# Mutating a minibinder against a glyoxalase superfamily protein

The target is a glyoxalase/bleomycin resistance protein/dioxygenase superfamily protein from Alphaproteobacteria.

Target sequence: MTFLNLVVLRAKDVARLGQFYEALGLSFVRERHGSGPEHLAATAGGMTLEIYPWAQGRGTEGLRIGFQVDDVEMRLAAALAQGATLVTAFKDGPWGPRAVVTDPEGHIVELAGAAS

Starting binder: VPHTPEEREVERLRRELERLQEEYVEKFPEDFADAEDAEAWIERGLVRLDRAARRGPAEARRMVREFRRRAEELAR

Predicted complex (target, then binder):
């Protein structure tokens, strides 16, 4: 059986991006593996989300990632306070609460609440 | 190729949910930033149905019925 176990985001400002995702309810620790760069790591839903410094050539701008969160309105407000750009305003629609933002580094972030 | 009655029902429910979601997007375009956003939303709904169907057709039927009810309420 295959499970998604790791997602890596690239950031020009690792600490700022870490603060953004902590506003969504994640908790990061600082890590370094061997002689590699210092980065942030968090566990979300049994998988690891990491934030690495942006190396020359390639970023992860435009990547879409979704989070189920406990309170979409509260997390949206917190995300905007941490520099998110609104893409889709909050609506409690037929699938439940939903909003979409871009984070400060250009990743697309969907916030969703439980439908029932 | 014929499938089991259960598989045919799930296929019908999937097509129905897709139509209902498309109708919602047409009625409420302001709920979506662009076509990509609407497409992602529709696909997520179909994934939800597929997961419910693995637990049984009754759960899939309930999901489509509840989606229709909520969408109709929002349209009034």
């Amino acid at each position: 059986m295959t499970f998604l176990n790791l997602v890596v985001l690239r950031a020009k400002d690792v600490a700022r991006l870490g603060q953004f995702y902590e506003a969504l309810g994640l908790s990061f620790v600082r890590e370094r593996h061997g002689s590699g760069p210092e980065h942030l790591a968090a566990t979300a839903g049994g998988m690891t989300l990491e934030i690495y410094p942006w190396a020359q050539g390639r970023g992860t701008e435009g990547l879409r990632i979704g989070f189920q969160v406990d309170d979409v309105e509260m997390r949206l407000a917190a995300a905007l306070a941490q520099g998110a750009t609104l893409v889709t305003a909050f609506k409690d629609g037929p699938w439940g609460p939903r909003a979409v933002v871009t984070d400060p580094e250009g990743h697309i972030v969907e916030l969703a609440g439980a439908a029932s | 190729v014929p499938h089991t009655p259960e598989e045919r029902e799930v296929e019908r429910l999937r097509r129905e949910l897709e139509r209902l979601q498309e109708e919602y997007v047409e009625k409420f375009p302001e709920d979506f930033a662009d076509a990509e956003d609407a497409e992602a939303w529709i696909e997520r709904g179909l994934v939800r149905l597929d997961r419910a169907a693995r637990r049984g057709p009754a759960e899939a039927r309930r999901m489509v019925r509840e989606f229709r009810r909520r969408a109709e309420e929002l349209a009034r």

Every structure here is modeled, and every verdict on binding is a prediction rather than a measurement.

## Round 1: G45A and F67M

Binder Gly45, in helix 2, grazes target Trp95, while Phe67, in helix 3, rests against target Pro94 and Trp95. Given G45A and F67M, the binder is predicted to bind far less readily, so both are dropped. No reliable pose emerges. An added methyl may crowd Trp95, or methionine may poorly replace a flat ring.

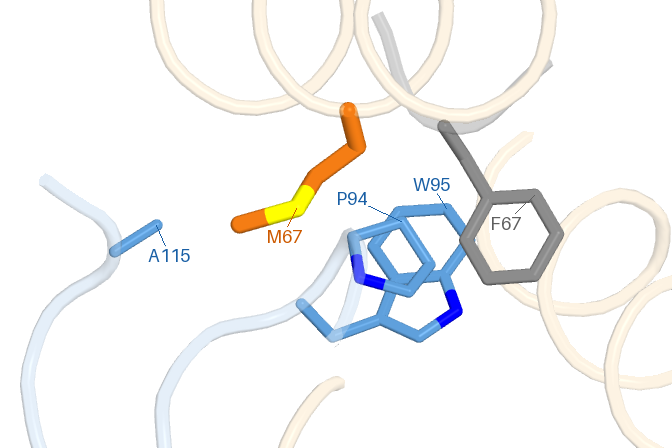
F67M beside target Pro94, Trp95 and Ala115, with the old side chain gray, the new one orange and target residues blue. Here and below, any dashes link polar atoms that lie close in one sampled model; the text goes by what most predictions agree on, which may be fewer bonds.

## Round 2: A40S and A71P

Binder Ala40 (helix 2) lightly touches target Arg64, and Ala71 (helix 3) brushes target Pro94. The modeled variant seems to bind less strongly than the running best and is discarded. Ser40 packs against Arg64 and hydrogen-bonds to target Glu110, but Pro71 makes no lasting contact, and binder Tyr24 loses its hydrogen bond to target Lys91. Proline may disturb the helix enough to outweigh any gain.

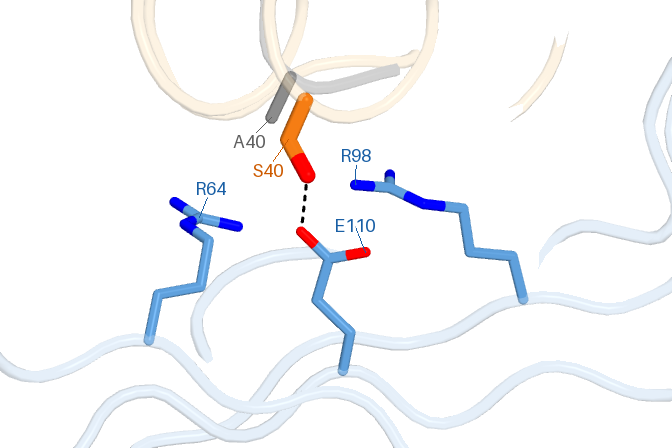
A40S with target Arg64, Arg98 and Glu110.

## Round 3: M63L

Binder Met63, in helix 3, lies against target Trp95. For M63L, we'd expect binding on par with the running best, which stays unchanged. Leucine meets the same ring, suggesting that either hydrophobic side chain serves.

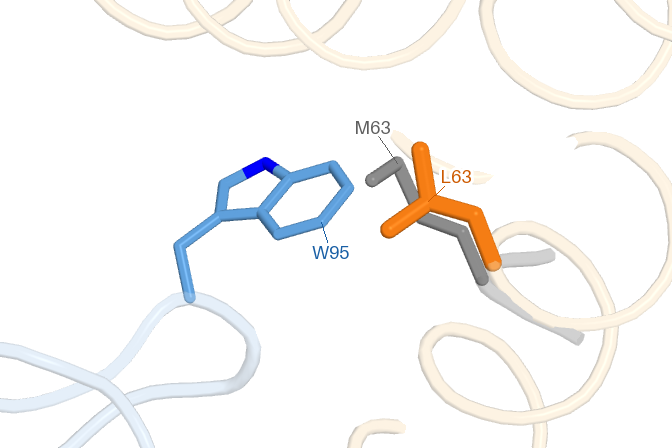
M63L with target Trp95.

## Round 4: P2A and L74A

Binder Pro2, in a loop, has no regular target contact; Leu74, in helix 3, covers target Gly93 and Pro94. Set against the running best, the variant is indistinguishable in predicted binding and is not kept. Ala2 stays uninvolved and Ala74 only skims target Lys91, so the leucine's packing appears dispensable.

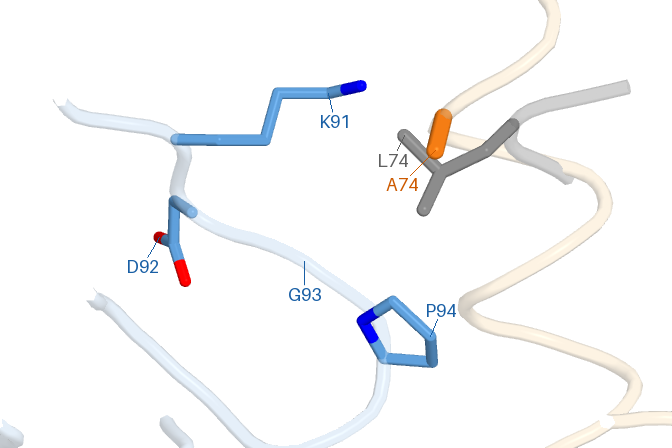
L74A with target Lys91, Asp92, Gly93 and Pro94.

## Round 5: L17Y

Binder Leu17, in helix 1, packs against target Trp95. Swap in L17Y and the predicted result is a much weaker binder, so leucine stays. The model finds no convincing pose, perhaps because tyrosine is too bulky for the space beside Trp95.

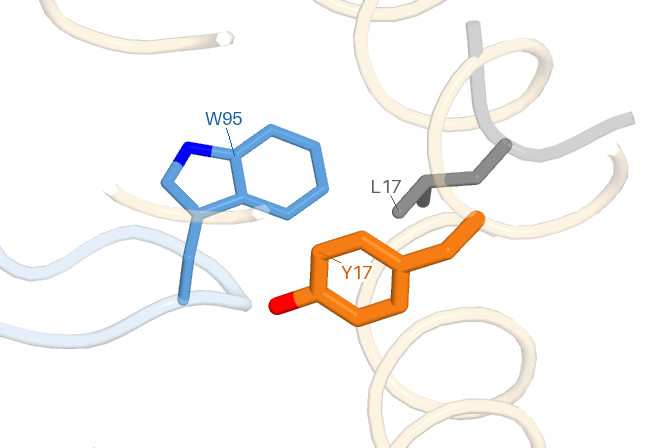
L17Y with target Trp95.

## Round 6: E36V

Binder Glu36, in helix 2, makes no consistent target contact. With E36V, the binder is predicted to bind more readily and becomes the running best.

Valine has no steady contact either, but the interface shifts. Binder Asp34 gains a salt bridge to target Arg64, and the Asp31 backbone hydrogen-bonds to target Arg98. Binder Ala33, Asp37 and Leu74 lose contacts with target Val87, Thr88 and Pro94, respectively, and Asp37 nears the like-charged target Glu110. The benefit may be indirect: removing one acid could let a neighboring one pair with Arg64.

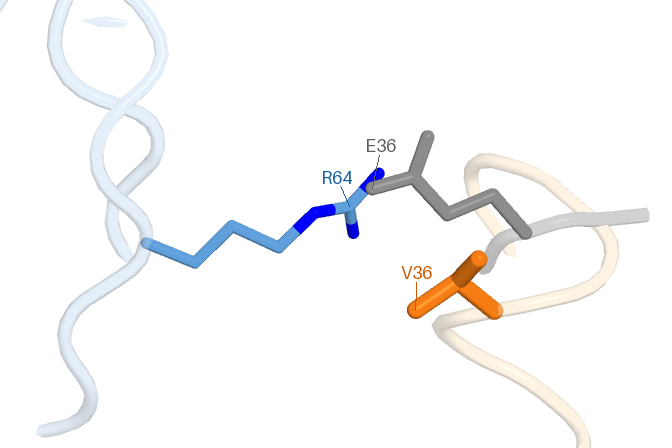
E36V with target Arg64.

## Round 7: L74A

Binder Leu74 now rests on target Gly93. In the model, L74A seems to bind about as strongly as the running best and is not adopted. Ala74 just reaches target Lys91, while binder Val36 settles against target Arg64. Again, a large side chain at 74 looks optional.

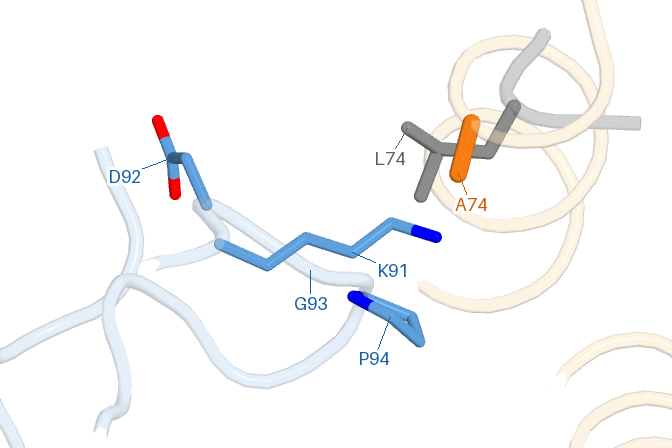
L74A with target Lys91, Asp92, Gly93 and Pro94.

## Round 8: R48S

Binder Arg48, in helix 2, lies along target Trp95. For R48S, we'd expect weaker binding than the running best's, so arginine remains. Serine loses the contact, and the binder's Asp34 bridge to target Arg64 goes too, though Arg70 hydrogen-bonds to the target Pro94 backbone. Arginine's long, cationic side chain probably suits the electron-rich indole.

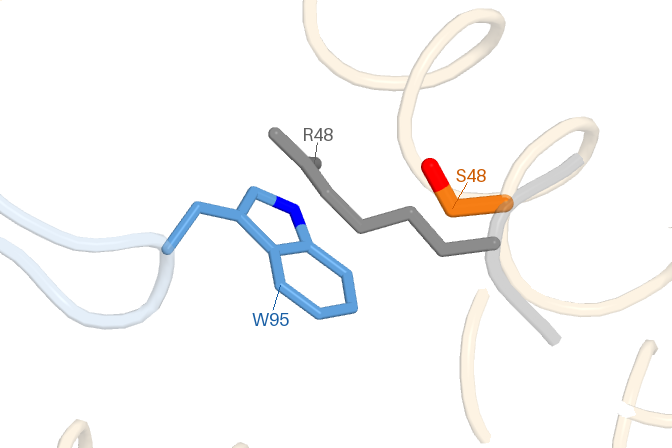
R48S with target Trp95.

## Round 9: Q21W and G45W

Binder Gln21, in helix 1, hydrogen-bonds to and packs against target Trp95, which Gly45 grazes. Compared with the running best, the variant's predicted binding is far inferior, and it is rejected. No dependable pose forms. The new indoles plausibly fill the space Trp95 needs, and glutamine's hydrogen bond is forfeited, but their separate effects are unknown.

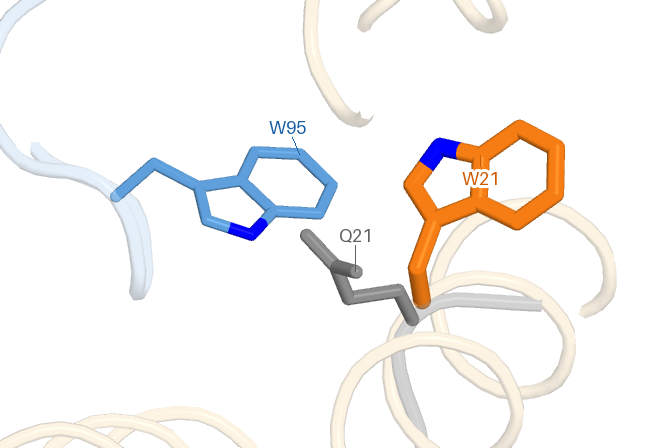
Q21W with target Trp95.

## Round 10: Y24D

Binder Tyr24, in helix 1, leans on target Pro94. Introduce Y24D and the binder ends up much weaker in the prediction, so tyrosine is retained. The pose becomes uncertain. Aromatic rings stack well on proline, and a short, charged aspartate likely cannot supply that surface.

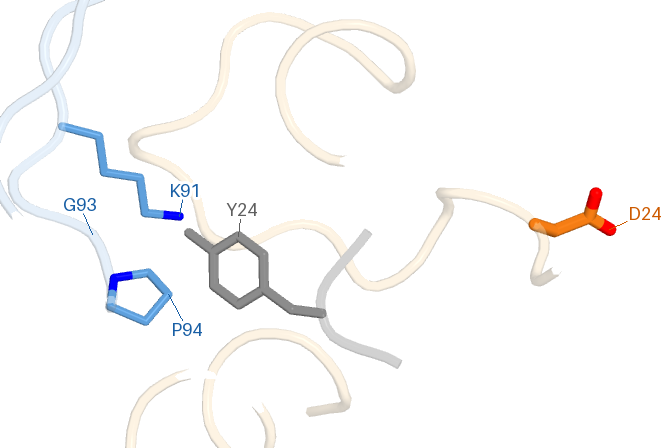
Y24D, laid onto the earlier design's pose, with target Lys91, Gly93 and Pro94.

## Round 11: L17P and F28H

Binder Leu17 contacts target Trp95, and Phe28, in a loop, brushes target Lys91. Carrying L17P and F28H, the binder is expected to bind less readily, and neither is kept. Neither new residue holds a contact, and binder Asp31 and Asp34 lose the bonds gained in round 6. Proline probably both uncovers Trp95 and strains helix 1, although histidine may contribute.

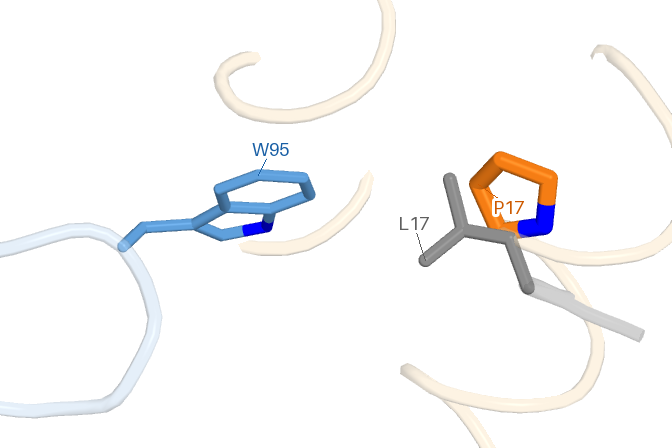
L17P with target Trp95.

## Round 12: R44P

Binder Arg44, in helix 2, forms a salt bridge with target Glu110 while sitting near the like-charged target Arg98. The R44P model appears to bind less strongly than the running best and is set aside. Pro44 has no stable contact, and the round 6 bonds vanish again. Losing the positive charge and distorting the helix are both likely costs.

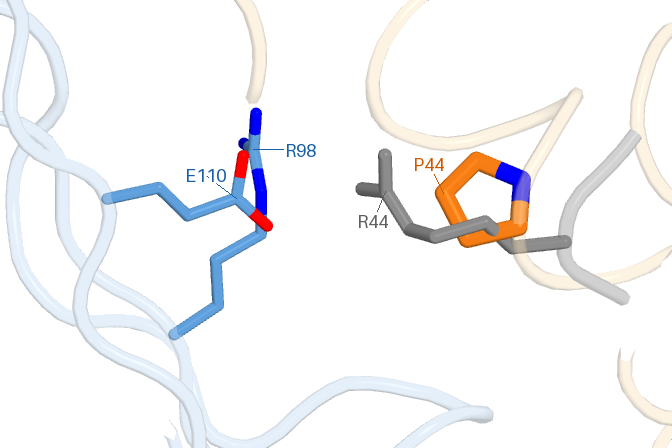
R44P with target Arg98 and Glu110.

## Round 13: D31W and R44K

Binder Asp31, in a loop, pairs with target Lys91 and bonds through its backbone to target Arg98; Arg44 pairs with target Glu110. For this variant, we'd expect far weaker binding, so the running best stands. Trp31 packs on target Lys91, Gly93 and Arg98 but loses aspartate's polar bonds, and binder Asp34 leaves target Arg64. Since Lys44 preserves the Glu110 bridge, D31W is the likelier cause.

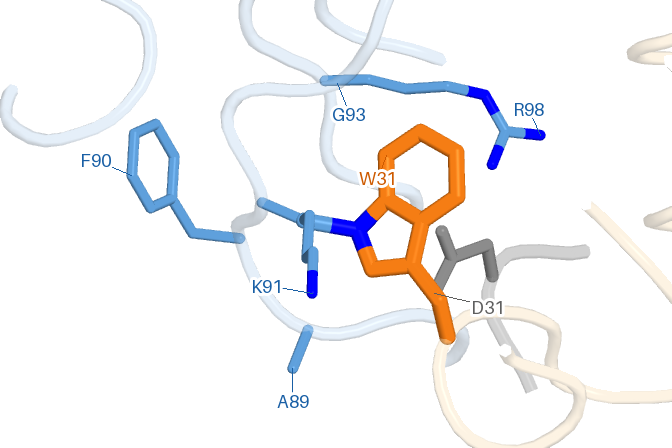
D31W with target Ala89, Phe90, Lys91, Gly93 and Arg98.

## Round 14: D37E and L74A

Binder Asp37, in helix 2, bridges to target Arg98 near target Glu110, and Leu74 touches target Gly93. Set beside the running best, the variant has inferior predicted binding and is dropped. Glu37 keeps the bridge, packs on Arg98 and hydrogen-bonds to target Thr88; Ala74 loses contact. L74A alone is neutral, which points to D37E, though its contacts don't explain the decline.

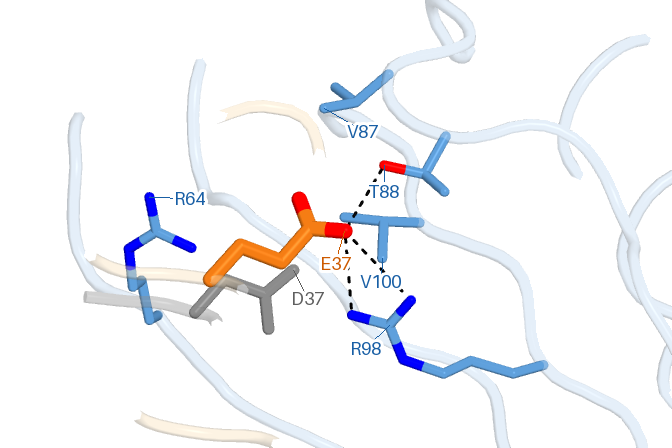
D37E with target Arg64, Val87, Thr88, Arg98 and Val100.

## Round 15: R44K and R70K

Binder Arg44 sits by target Glu110 and Arg98, while Arg70, in helix 3, packs against target Pro94. Swap in both lysines and the prediction is a stronger binder, the new running best.

Lys44 keeps the Glu110 bridge without the close approach to Arg98. Lys70 gains a salt bridge to target Asp92 and lies across Gly93 and Pro94, and binder Val36 now packs on target Arg64. Reduced repulsion and the new charge pair could both help; neither mutation is tested alone.

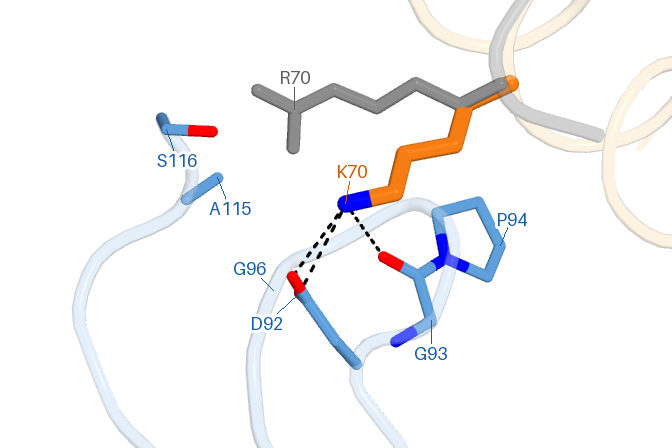
R70K with target Asp92, Gly93, Pro94, Gly96, Ala115 and Ser116.

## Round 16: D37E and R48E

Binder Asp37 pairs with target Arg98, and Arg48 flanks target Trp95. With D37E and R48E, the binder is predicted to bind less readily, so neither carries forward. Glu37 again engages Arg98 and target Thr88, but Glu48 leaves Trp95, and binder Asp34 and Val36 lose target Arg64. Rounds 8 and 14 suggest that either mutation could be responsible.

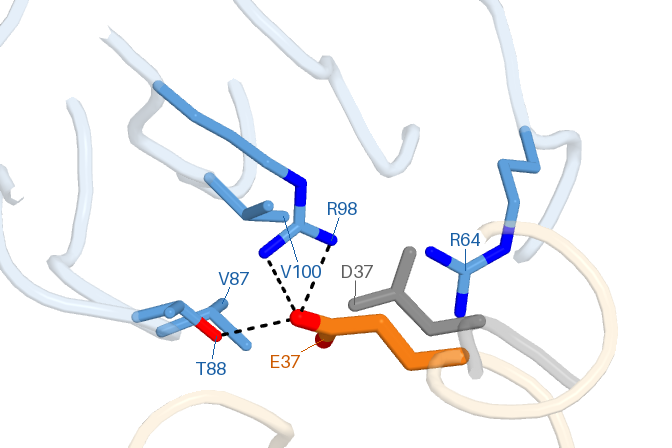
D37E with target Arg64, Val87, Thr88, Arg98 and Val100.

## Round 17: V36A

Binder Val36 rests against target Arg64. The modeled V36A variant seems to bind far less strongly than the running best, so valine stays. Alanine makes no steady contact, and binder Asp37 replaces Asp34 as Arg64's partner. Removing the original glutamate is apparently not enough: valine's branched bulk may help position this part of the interface.

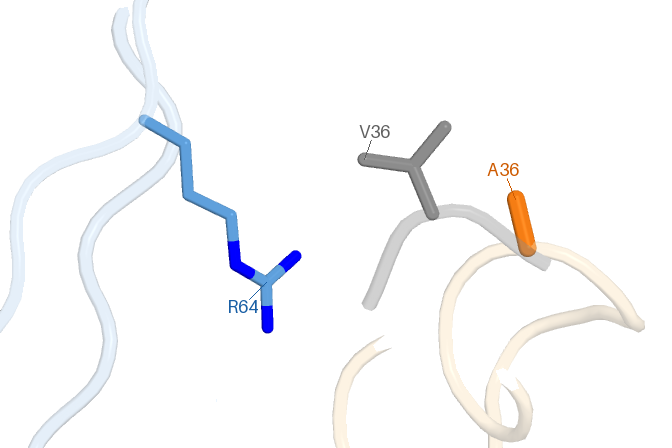
V36A with target Arg64.

## Round 18: A33P and F67L

Binder Ala33, in a loop, skims target Val87, Thr88 and Val100; Phe67 packs on target Pro94 and Trp95. Here we'd expect much weaker binding than the running best's, and both mutations are dropped. Pro33 packs on Val87 and Leu67 keeps phenylalanine's partners, so the contacts explain little. A stiffened loop or the missing aromatic ring may be responsible.

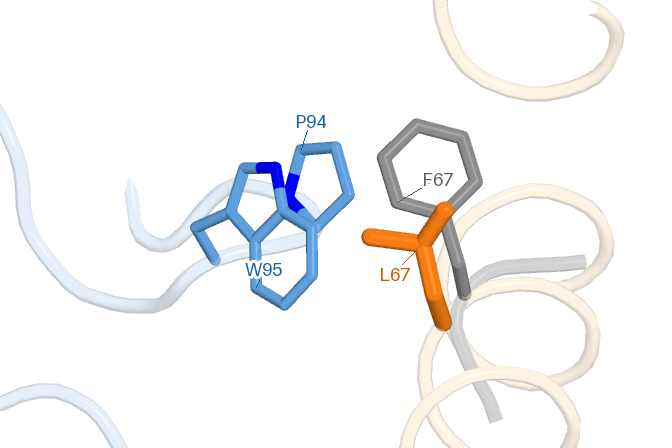
F67L with target Pro94 and Trp95.

## The final design

The best design overall comes from round 15 and carries E36V, R44K and R70K. It has a confidently modeled interface and is predicted to bind far better than the starting binder.

Final binder: VPHTPEEREVERLRRELERLQEEYVEKFPEDFADAVDAEAWIEKGLVRLDRAARRGPAEARRMVREFRRKAEELAR

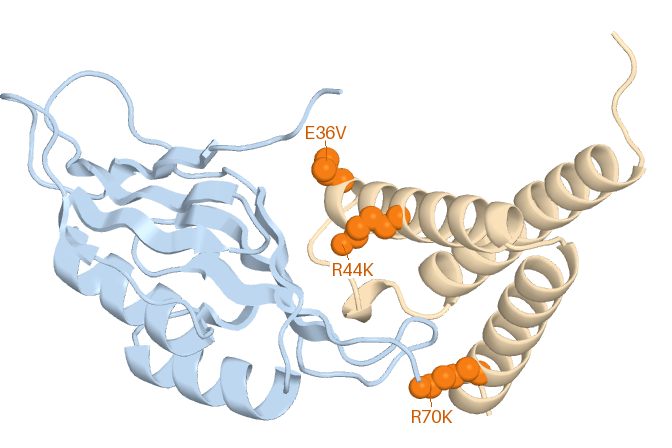
The final complex, with the target pale blue, the binder pale orange and side chains that differ from the start as orange spheres.

## What this target wants

The predictions favor a close-fitting pocket around the target's Pro94 and Trp95 loop. On the binder, that means Leu17, a hydrogen-bonding Gln21, aromatic Tyr24, a long Arg48 and methionine or leucine at 63. Trp41 also lines this pocket but is untested, and Gly45 and Phe67 seem worth keeping, though they are changed only alongside other residues. Position 74 tolerates alanine.

Around the pocket, the models favor complementary charges: binder Asp31, Asp34 and Asp37 meet target Lys91, Arg64 and Arg98, respectively, while binder Lys44 and Lys70 meet target Glu110 and Asp92. Beside target Arg64, binder position 36 does better with valine than with glutamate or alanine.

The predictions discourage added bulk near target Trp95, prolines within the binder's helices, lengthening binder Asp37 and trading a salt bridge for extra packing.